A surface of exposed isoleucines, open loop backbone and scattered charges poses a mixed problem: a binder has to cover hydrocarbon while compensating the polar groups it takes away from water. The site studied here, on a NUMOD4 domain-containing protein from Bacillota, was such a surface, and the binder was a nanobody. All structures and changes in binding were computed, and none was checked by experiment.

Target sequence: MIEIWRNIKDYEGLYQVSNCGRVKRLSNNRQMKEKILRSVKHGRGYLKIGLHKNGSQKDYFIHRLVAQAFIINPINLPEVNHRDENKHNNNISNLEWCSSKYNANYGTRNERCHLYKDKNIILASY

Starting nanobody: QVQLQESGGGLVQAGGSLRLSCAASGNIPLSLNAGWYRQAPGKEREFVAAIMGFGRTIYADSVKGRFTISRDNAKNTVYLQMNSLKPEDTAVYYCASGGLEYWGQGTQVTVSS

A model of the two together, with the target as the first chain:
Amino acid sequence: MIEIWRNIKDYEGLYQVSNCGRVKRLSNNRQMKEKILRSVKHGRGYLKIGLHKNGSQKDYFIHRLVAQAFIINPINLPEVNHRDENKHNNNISNLEWCSSKYNANYGTRNERCHLYKDKNIILASY
Amino acid sequence: QVQLQESGGGLVQAGGSLRLSCAASGNIPLSLNAGWYRQAPGKEREFVAAIMGFGRTIYADSVKGRFTISRDNAKNTVYLQMNSLKPEDTAVYYCASGGLEYWGQGTQVTVSS
């Protein structure tokens, strides 16, 4: 898949985010060249990045930047889930907008519990 | 670059049907997500329907049961089947993808009483 870059809201002309979960600083003239930024691991395992504008910095979770740029959210769901449960995989193919209840109950913990209790009916769900 | 092209609009009597199409060009397939929005004269643009990368569909309450969004990944095209049309559905319909940064030019749908 070809990597595609889109503006980050409120940072147009300054930063872009890719469909592969990378963030770059744009060149502003001959003095500052474009650069792929290094992310930082946050508590709970998410990747974050600091963006500078007007002399101040704000930190952002990369999975949210990707979803905001590439995935429509027409009913304004609050959270972004990693479908493979790998919080470092911020490819748009792995991300989905979701409710807080869905995100908290997602993954192998809840699936293991439900599959164990319901294993005789699991094939009908697919 | 991504370009979105809507088609299929027109004039139809109330109770009738139309099928809108949205084709994308460029390197980005509509398979990841796409949606339809509409704007009537004097009103703000409102959400109509969306289809997500995992096949989930979302509809505005005003169109549920009457409109169906679908996708043909082989043709990189998204459709909106509009049935039981009402005068209130009169608007310019826009195809959208991504974080609403990319919009088509729109197609006019006019529903006469």

Residues were numbered sequentially along each chain, with no antibody numbering scheme. In the starting model, all three of the nanobody's binding loops (CDR1, CDR2 and CDR3) met the target's stretch from A69 to I75. CDR1 also reached target I2, I4 and I92, CDR2 reached R83, E96 and W97, and CDR3 reached R6.

## Candidate 1

Mutating N to L at position 33, I to V at 58 and Y to L at 102 was predicted to weaken binding. In CDR1, N33 had hydrogen-bonded to the backbone of target F70 and I72. Leucine's side chain cannot do that, and it made no lasting contact. Binder V58 still touched target I75, but L102 lost the tyrosine's contact with target R6. The missing hydrogen bonds were a plausible cause, though not an isolated one.

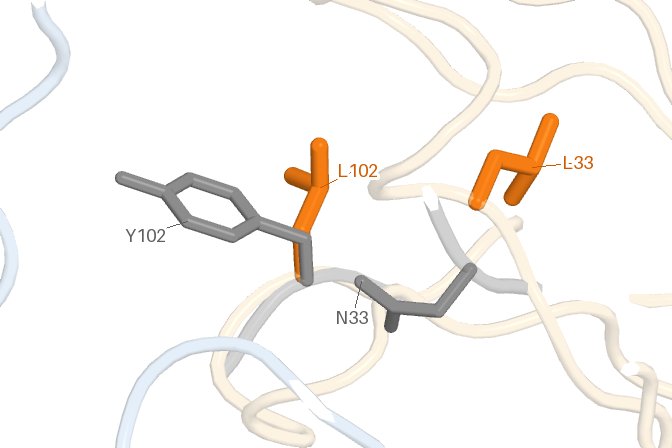
N to L at 33 and Y to L at 102, with the old binder laid onto the new pose; old side chains are gray, new ones orange and target residues blue, though none is near enough to appear here. Each close-up shows one of several predicted models, with close polar atoms joined by dashes; the description keeps to bonds found in a majority of the models.

## Candidate 2

For N to V at position 33, A to R at 50 and L to W at 100, the predicted effect was strongly negative. No reliable pose emerged. Valine removed the polar group that had bonded to the target backbone, and the other mutations put large side chains where binder A50 and L100 had only grazed target I72, perhaps crowding it.

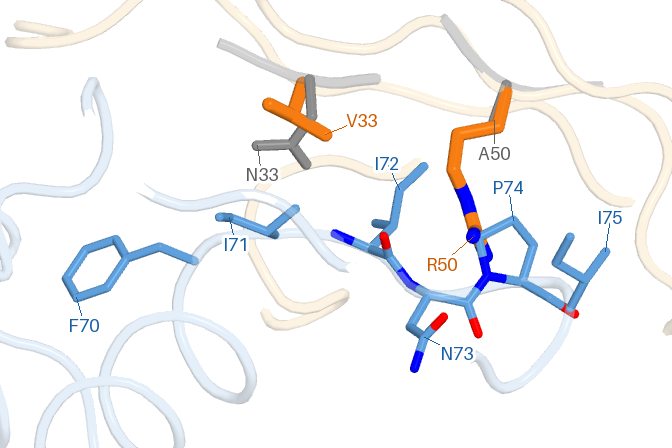
N to V at 33 and A to R at 50, laid onto the earlier pose beside target F70 to I75.

## Candidate 3

With G to D at position 35 and R to I at 56, the nanobody was predicted to bind much more weakly. It could not be placed with confidence. Binder G35 had lain at the edge of target I72, a hydrophobic neighbor likely to suit a carboxylate poorly. In CDR2, isoleucine could not replace the hydrogen bond from R56 to the backbone of target W97.

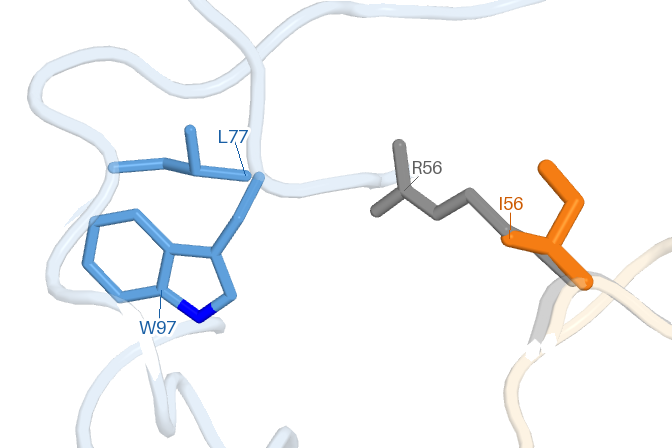
R to I at 56, laid onto the earlier pose with target L77 and W97.

## Candidate 4

The combination of A to P at position 34, G to V at 35 and Y to H at 102 was computed to be highly unfavorable. Without a trustworthy pose, only the old contacts offered clues. Binder A34 and G35 had brushed target I72, and Y102 had rested on target R6. Proline may have distorted the backbone next to the binder's hydrogen-bonding N33.

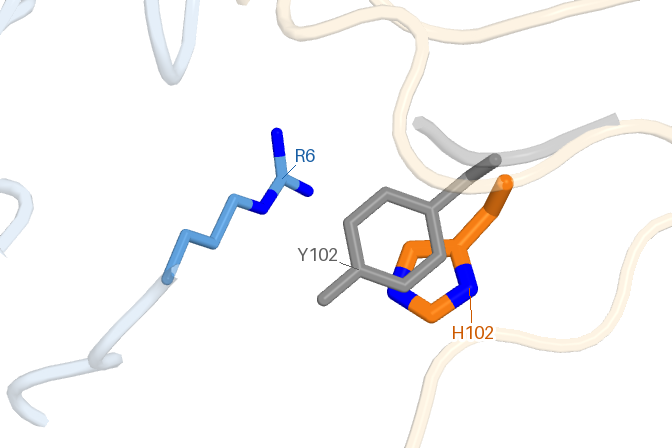
Y to H at 102, laid onto the earlier pose next to target R6.

## Candidate 5

Changing N to Q at position 27, N to S at 33 and G to M at 53 was predicted to strengthen binding, and this became the best design so far. Where glycine had made no steady contact, M53 in CDR2 lay against target M1, I92 and S93. Binder S33 kept a hydrogen bond to the backbone of target I72, while Q27 gave up the contact with target I2. Methionine's flexible, nonpolar chain suits an exposed isoleucine and may have outweighed the losses, although the three mutations were not separated.

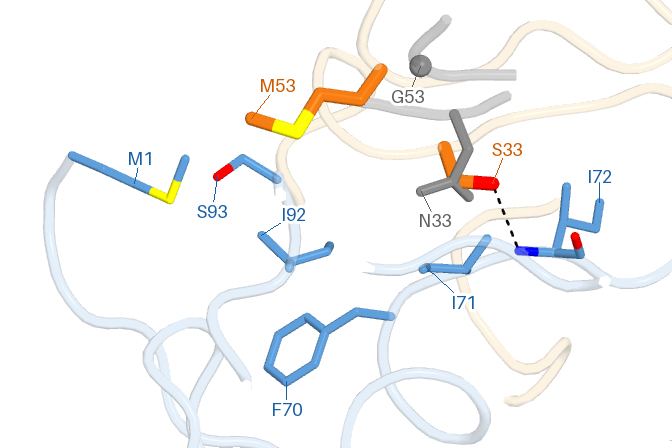
N to S at 33 and G to M at 53, with target M1, F70, I71, I72, I92 and S93.

## Candidate 6

Made on candidate 5, A to M at position 50 and Y to D at 102 had a large negative predicted effect. Locally both looked attractive: binder M50 touched target I72 and P74, and D102 formed a salt bridge with target R6. But the pose shifted, separating binder P29 from target I4, and binder M52 and L100 from target I72. The new contacts apparently cost more than they supplied.

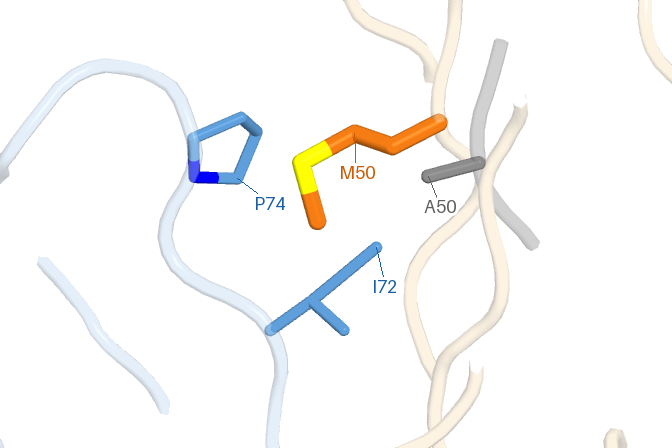
A to M at 50, with target I72 and P74.

## Candidate 7

A variant with L to Y at position 32 and M to F at 52 was predicted to bind more tightly than candidate 5. In CDR1, Y32 retained leucine's contacts with target F70 and I92 and added a hydrogen bond to N19, as suits a ring tipped with a hydroxyl. In CDR2, F52 lay against target I71 and Y126, whereas methionine had met I72. Binder S33 also gained a hydrogen bond to the backbone of target F70. Either ring could have helped, and both were carried forward.

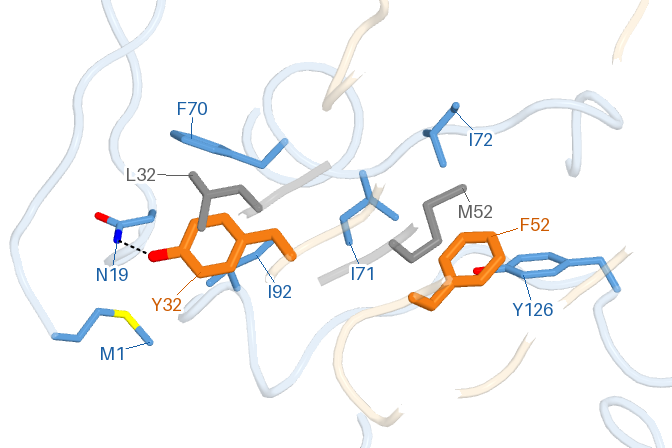
L to Y at 32 and M to F at 52, among target residues including N19, F70, I71, I92 and Y126.

## Candidate 8

Relative to candidate 7, G to Q at position 35 and F to W at 52 were predicted to weaken binding greatly. The complex had no dependable arrangement. Both mutations added bulk near the same target loop, where binder G35 had skimmed I72 and F52 had covered I71, so lack of room was a reasonable guess.

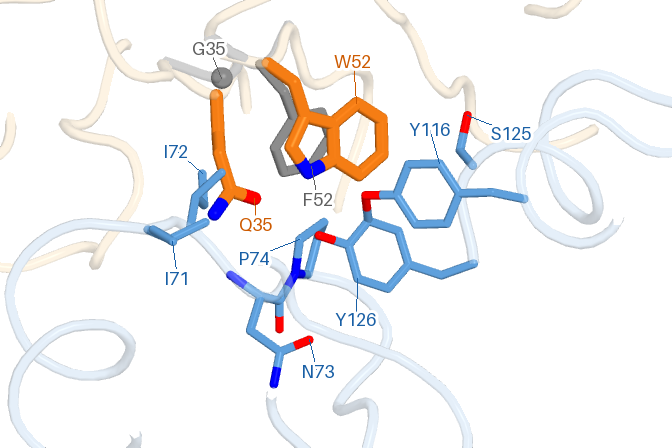
F to W at 52 and G to Q at 35, laid onto the earlier pose near target I71 to P74 and Y126.

## Candidate 9

A to Y at position 50, paired with G to D at 98, was computed to be very unfavorable. No convincing pose was found. In CDR3, G98 had made a backbone-to-backbone hydrogen bond with target I72, a close approach that a side chain might obstruct. Tyrosine may also have been too large for the place of binder A50 beside target I72 and P74.

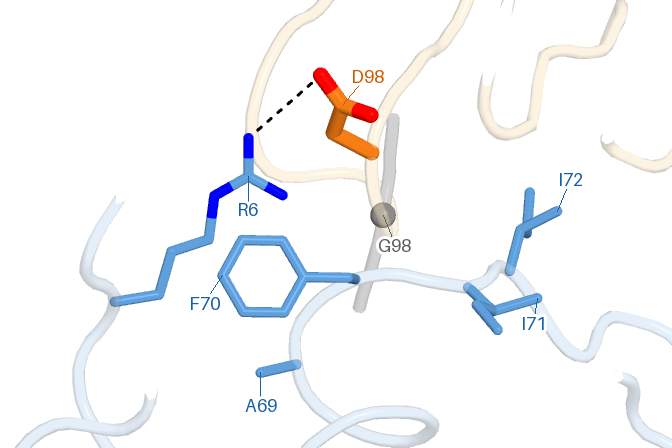
G to D at 98, with target R6 and A69 to I72.

## Candidate 10

Mutating Y to F at position 32 and T to I at 57 left predicted binding about the same, so candidate 7 stayed the best design so far. Binder F32 lost the hydrogen bond to target N19 but still touched N19, F70 and I92, and reached I4. Binder position 57 lost only a marginal contact with target S125. This suggested that the ring at 32 mattered more than its hydroxyl.

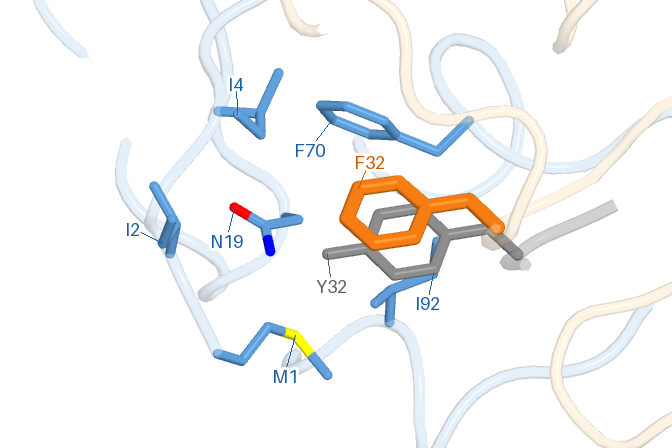
Y to F at 32, with target M1, I2, I4, N19, F70 and I92.

## Candidate 11

The predicted effect of R to Q at position 56 and Y to F at 59 was roughly neutral, and neither was kept. By now R56 in CDR2 only grazed target A124 to Y126, so glutamine's lack of contact probably cost little. Neither residue at 59 engaged the target. A new hydrogen bond from binder E101 to target N7 brought no evident net gain.

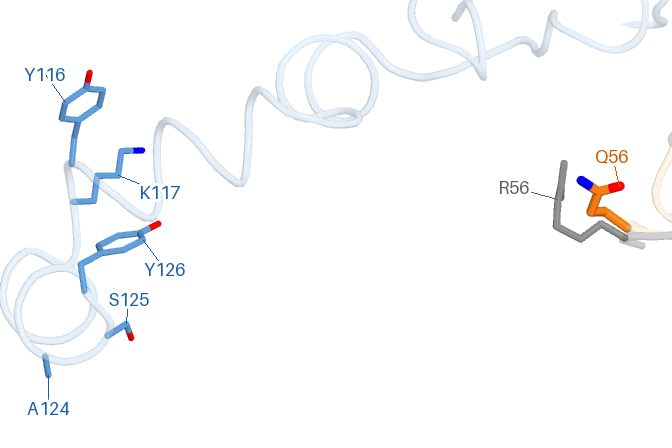
R to Q at 56, with target Y116, K117 and A124 to Y126.

## Candidate 12

With Y to S at position 32 and G to F at 98, the design was predicted to bind far more weakly. Its position on the target was unresolved. Serine was probably too small to cover target F70 and I92, while phenylalanine put a ring where the binder's backbone had closely approached target I72.

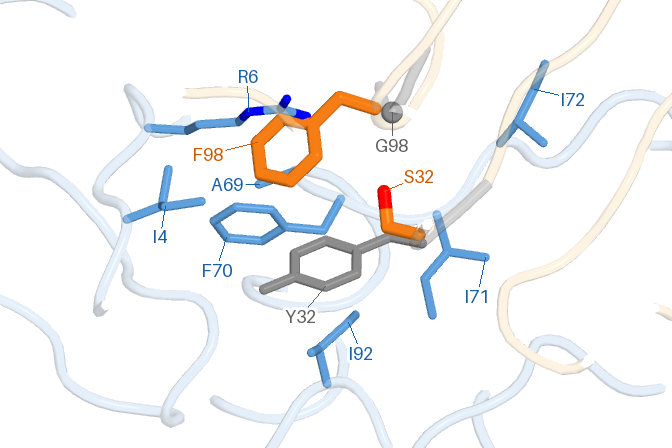
G to F at 98 and Y to S at 32, laid onto the earlier pose with target I4, R6, A69 to I72 and I92.

## Candidate 13

F to M at position 52 and G to D at 98 were together predicted to weaken binding sharply. Binder D98 made a salt bridge with target R6, but glycine's backbone hydrogen bond to target I72 was gone, and M52 touched I72 instead of I71 and Y126. The pose moved, taking binder Y32 away from target N19 and F70. As in candidate 6, pairing with R6 came with losses elsewhere.

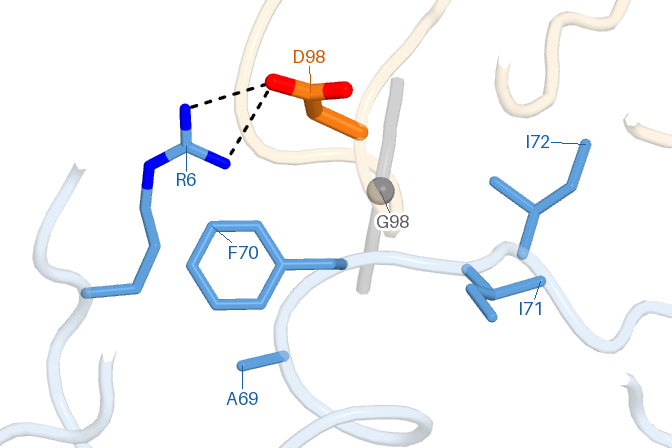
G to D at 98, shown with target R6, A69, F70, I71 and I72.

## Candidate 14

Three mutations, A to G at position 50, F to P at 52 and I to N at 58, were computed to be strongly unfavorable. The model gave no credible pose. Each removed nonpolar surface from the part of CDR2 facing target I71, I72 and P74, and proline may also have bent the binder's backbone.

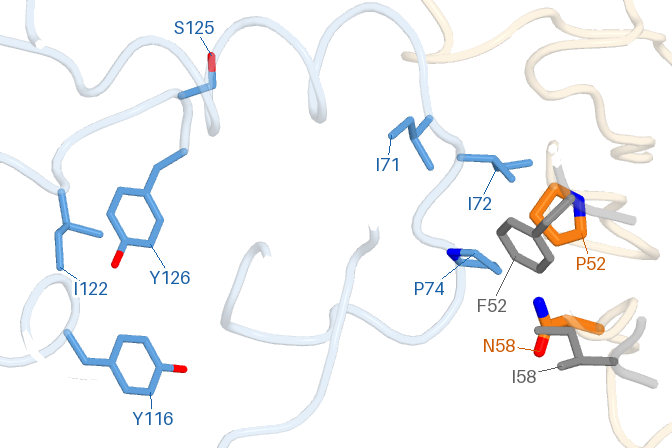
I to N at 58 and F to P at 52, with target residues including I71, I72, P74 and Y126.

## Candidate 15

For Y to E at position 59 and E to R at 101, the predicted effect was negative. In CDR3, E101 had sat near the like charge of target E12, whereas arginine hydrogen-bonded to the backbone of target N7 and touched A69. Binder position 59 remained out of contact. These seemingly helpful changes did not explain the result.

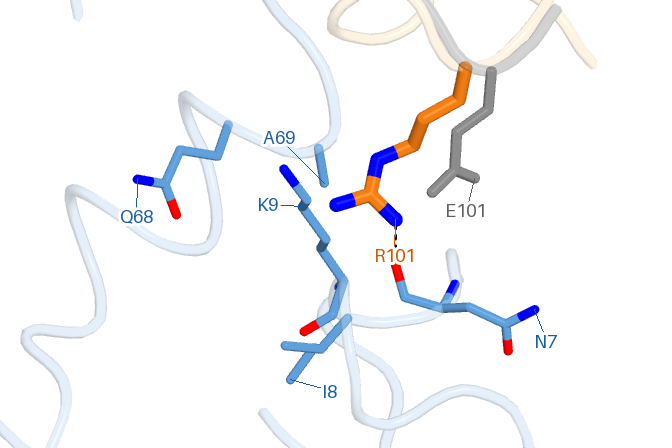
E to R at 101, with target N7, I8, K9, Q68 and A69.

## Candidate 16

Q to N at position 27 and F to R at 54 were predicted to strengthen binding, and this variant replaced candidate 7 as the best design so far. The restored N27 hydrogen-bonded through its backbone to target R6. In CDR2, F54 had rested on target R83 and S93; arginine stayed against R83 and formed a salt bridge with target E96. That pairing may have offset the repulsion between the arginines, though either mutation could have produced the gain.

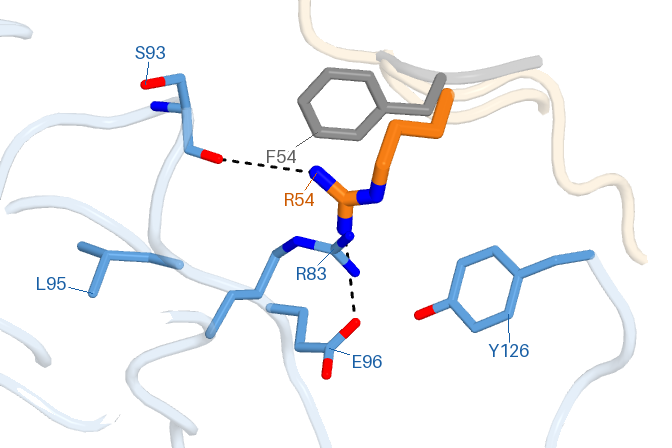
F to R at 54, with target R83, S93, L95, E96 and Y126.

## Candidate 17

Against candidate 16, Y to K at position 32 with L to V at 100 was computed to be highly unfavorable. No reliable complex was obtained. Lysine brought a charge to where the tyrosine ring had covered target F70 and I92. This seemed the likelier cause, since binder L100 had made only glancing contact with target N7, Q68 and A69.

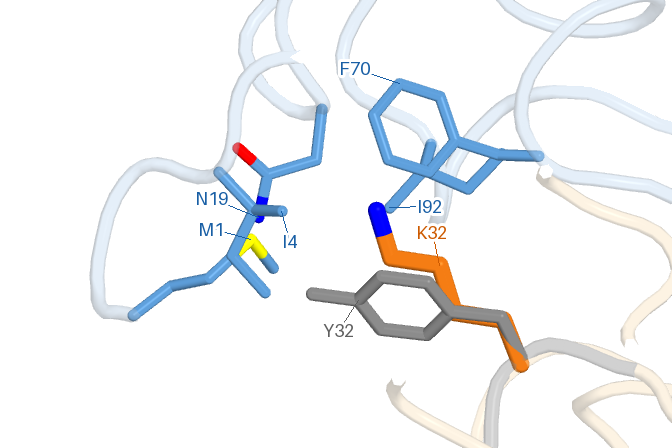
Y to K at 32, laid onto the earlier pose with target M1, I4, N19, F70 and I92.

## Candidate 18

A design carrying Y to R at position 32 and L to E at 100 was predicted to bind much more weakly. Binder R32 touched target I92 and S93 but no longer N19 or F70, and E100 formed a salt bridge with target K9. The nanobody shifted, and its N27, S33 and M53 lost contacts with target R6, I72 and I92, respectively. The ion pair apparently could not make up for the disturbed fit.

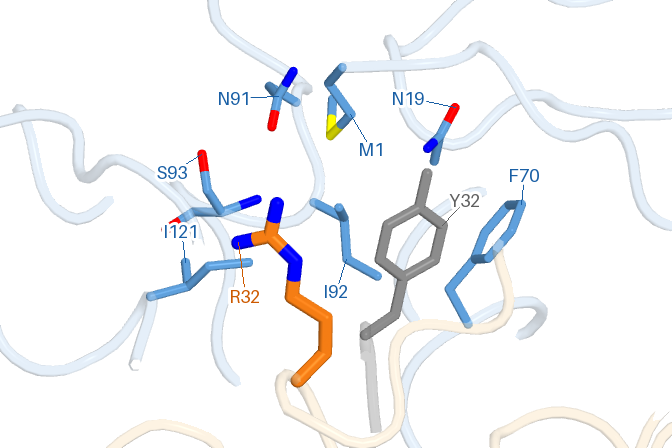
Y to R at 32, with target residues including N19, F70, I92 and S93.

## Candidate 19

Reverting F to M at position 52 and M to G at 53 was predicted to weaken binding. Binder M52 only brushed target I71 and I72, where the ring had sat firmly, and G53 lost the contacts with target I92 and S93. This supported the joint value of F52 and M53 without showing which mattered more.

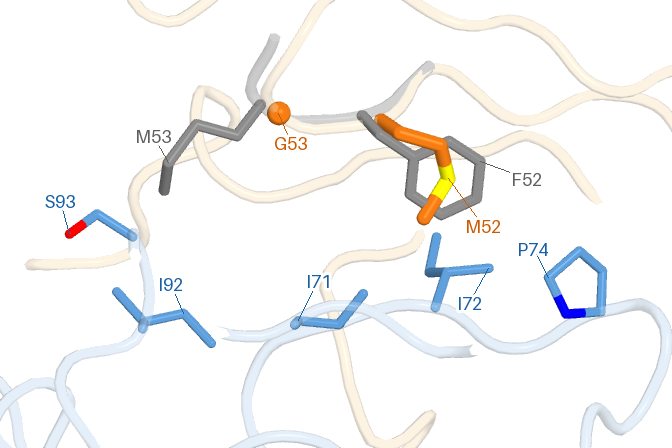
F to M at 52 and M to G at 53, with target I71, I72, P74, I92 and S93.

## What the predictions favored

The best design overall was candidate 16, predicted to bind far more tightly than the start. Its net mutations were L to Y at position 32, N to S at 33, M to F at 52, G to M at 53 and F to R at 54.

Final sequence: QVQLQESGGGLVQAGGSLRLSCAASGNIPLSYSAGWYRQAPGKEREFVAAIFMRGRTIYADSVKGRFTISRDNAKNTVYLQMNSLKPEDTAVYYCASGGLEYWGQGTQVTVSS

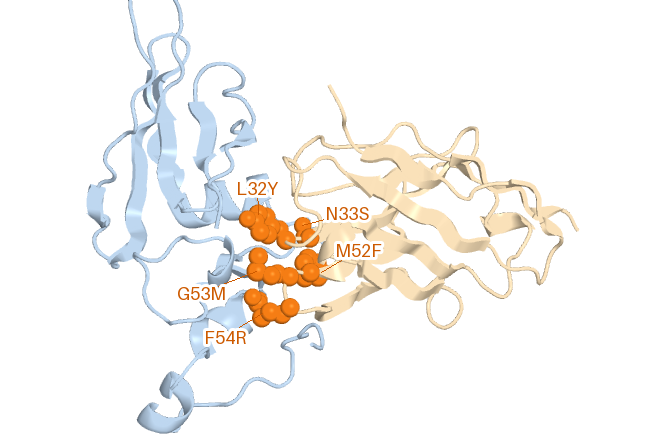
The whole final complex, with the target pale blue, the binder pale orange and the side chains that differ from the start as orange spheres.

Because mutations always came in groups, preferences at single positions remained inferences. The predictions favored an interface carried by binder positions 32, 33 and 52 to 54. At 33 they favored a small polar residue, serine or asparagine, able to hydrogen-bond to the backbone of target F70 and I72. Around it they favored nonpolar cover: tyrosine or phenylalanine at 32 over target F70 and I92, phenylalanine at 52 against I71 and I72, and methionine at 53 on I92 and S93. Binder Y37, F47 and I58 extended that cover along target I72 and P74, and arginine at 54 suited target E96.

The predictions went against designs with an aliphatic residue at binder position 33, a small or charged one at 32, proline at 34 or 52, or anything larger in place of G35, A50 or G98. Salt bridges to target R6 or K9 did not rescue designs whose pose shifted. Above all, they favored keeping the binder close against the target's loop from I71 to P74, with small residues where the chains approached and hydrophobic side chains around the backbone hydrogen bonds.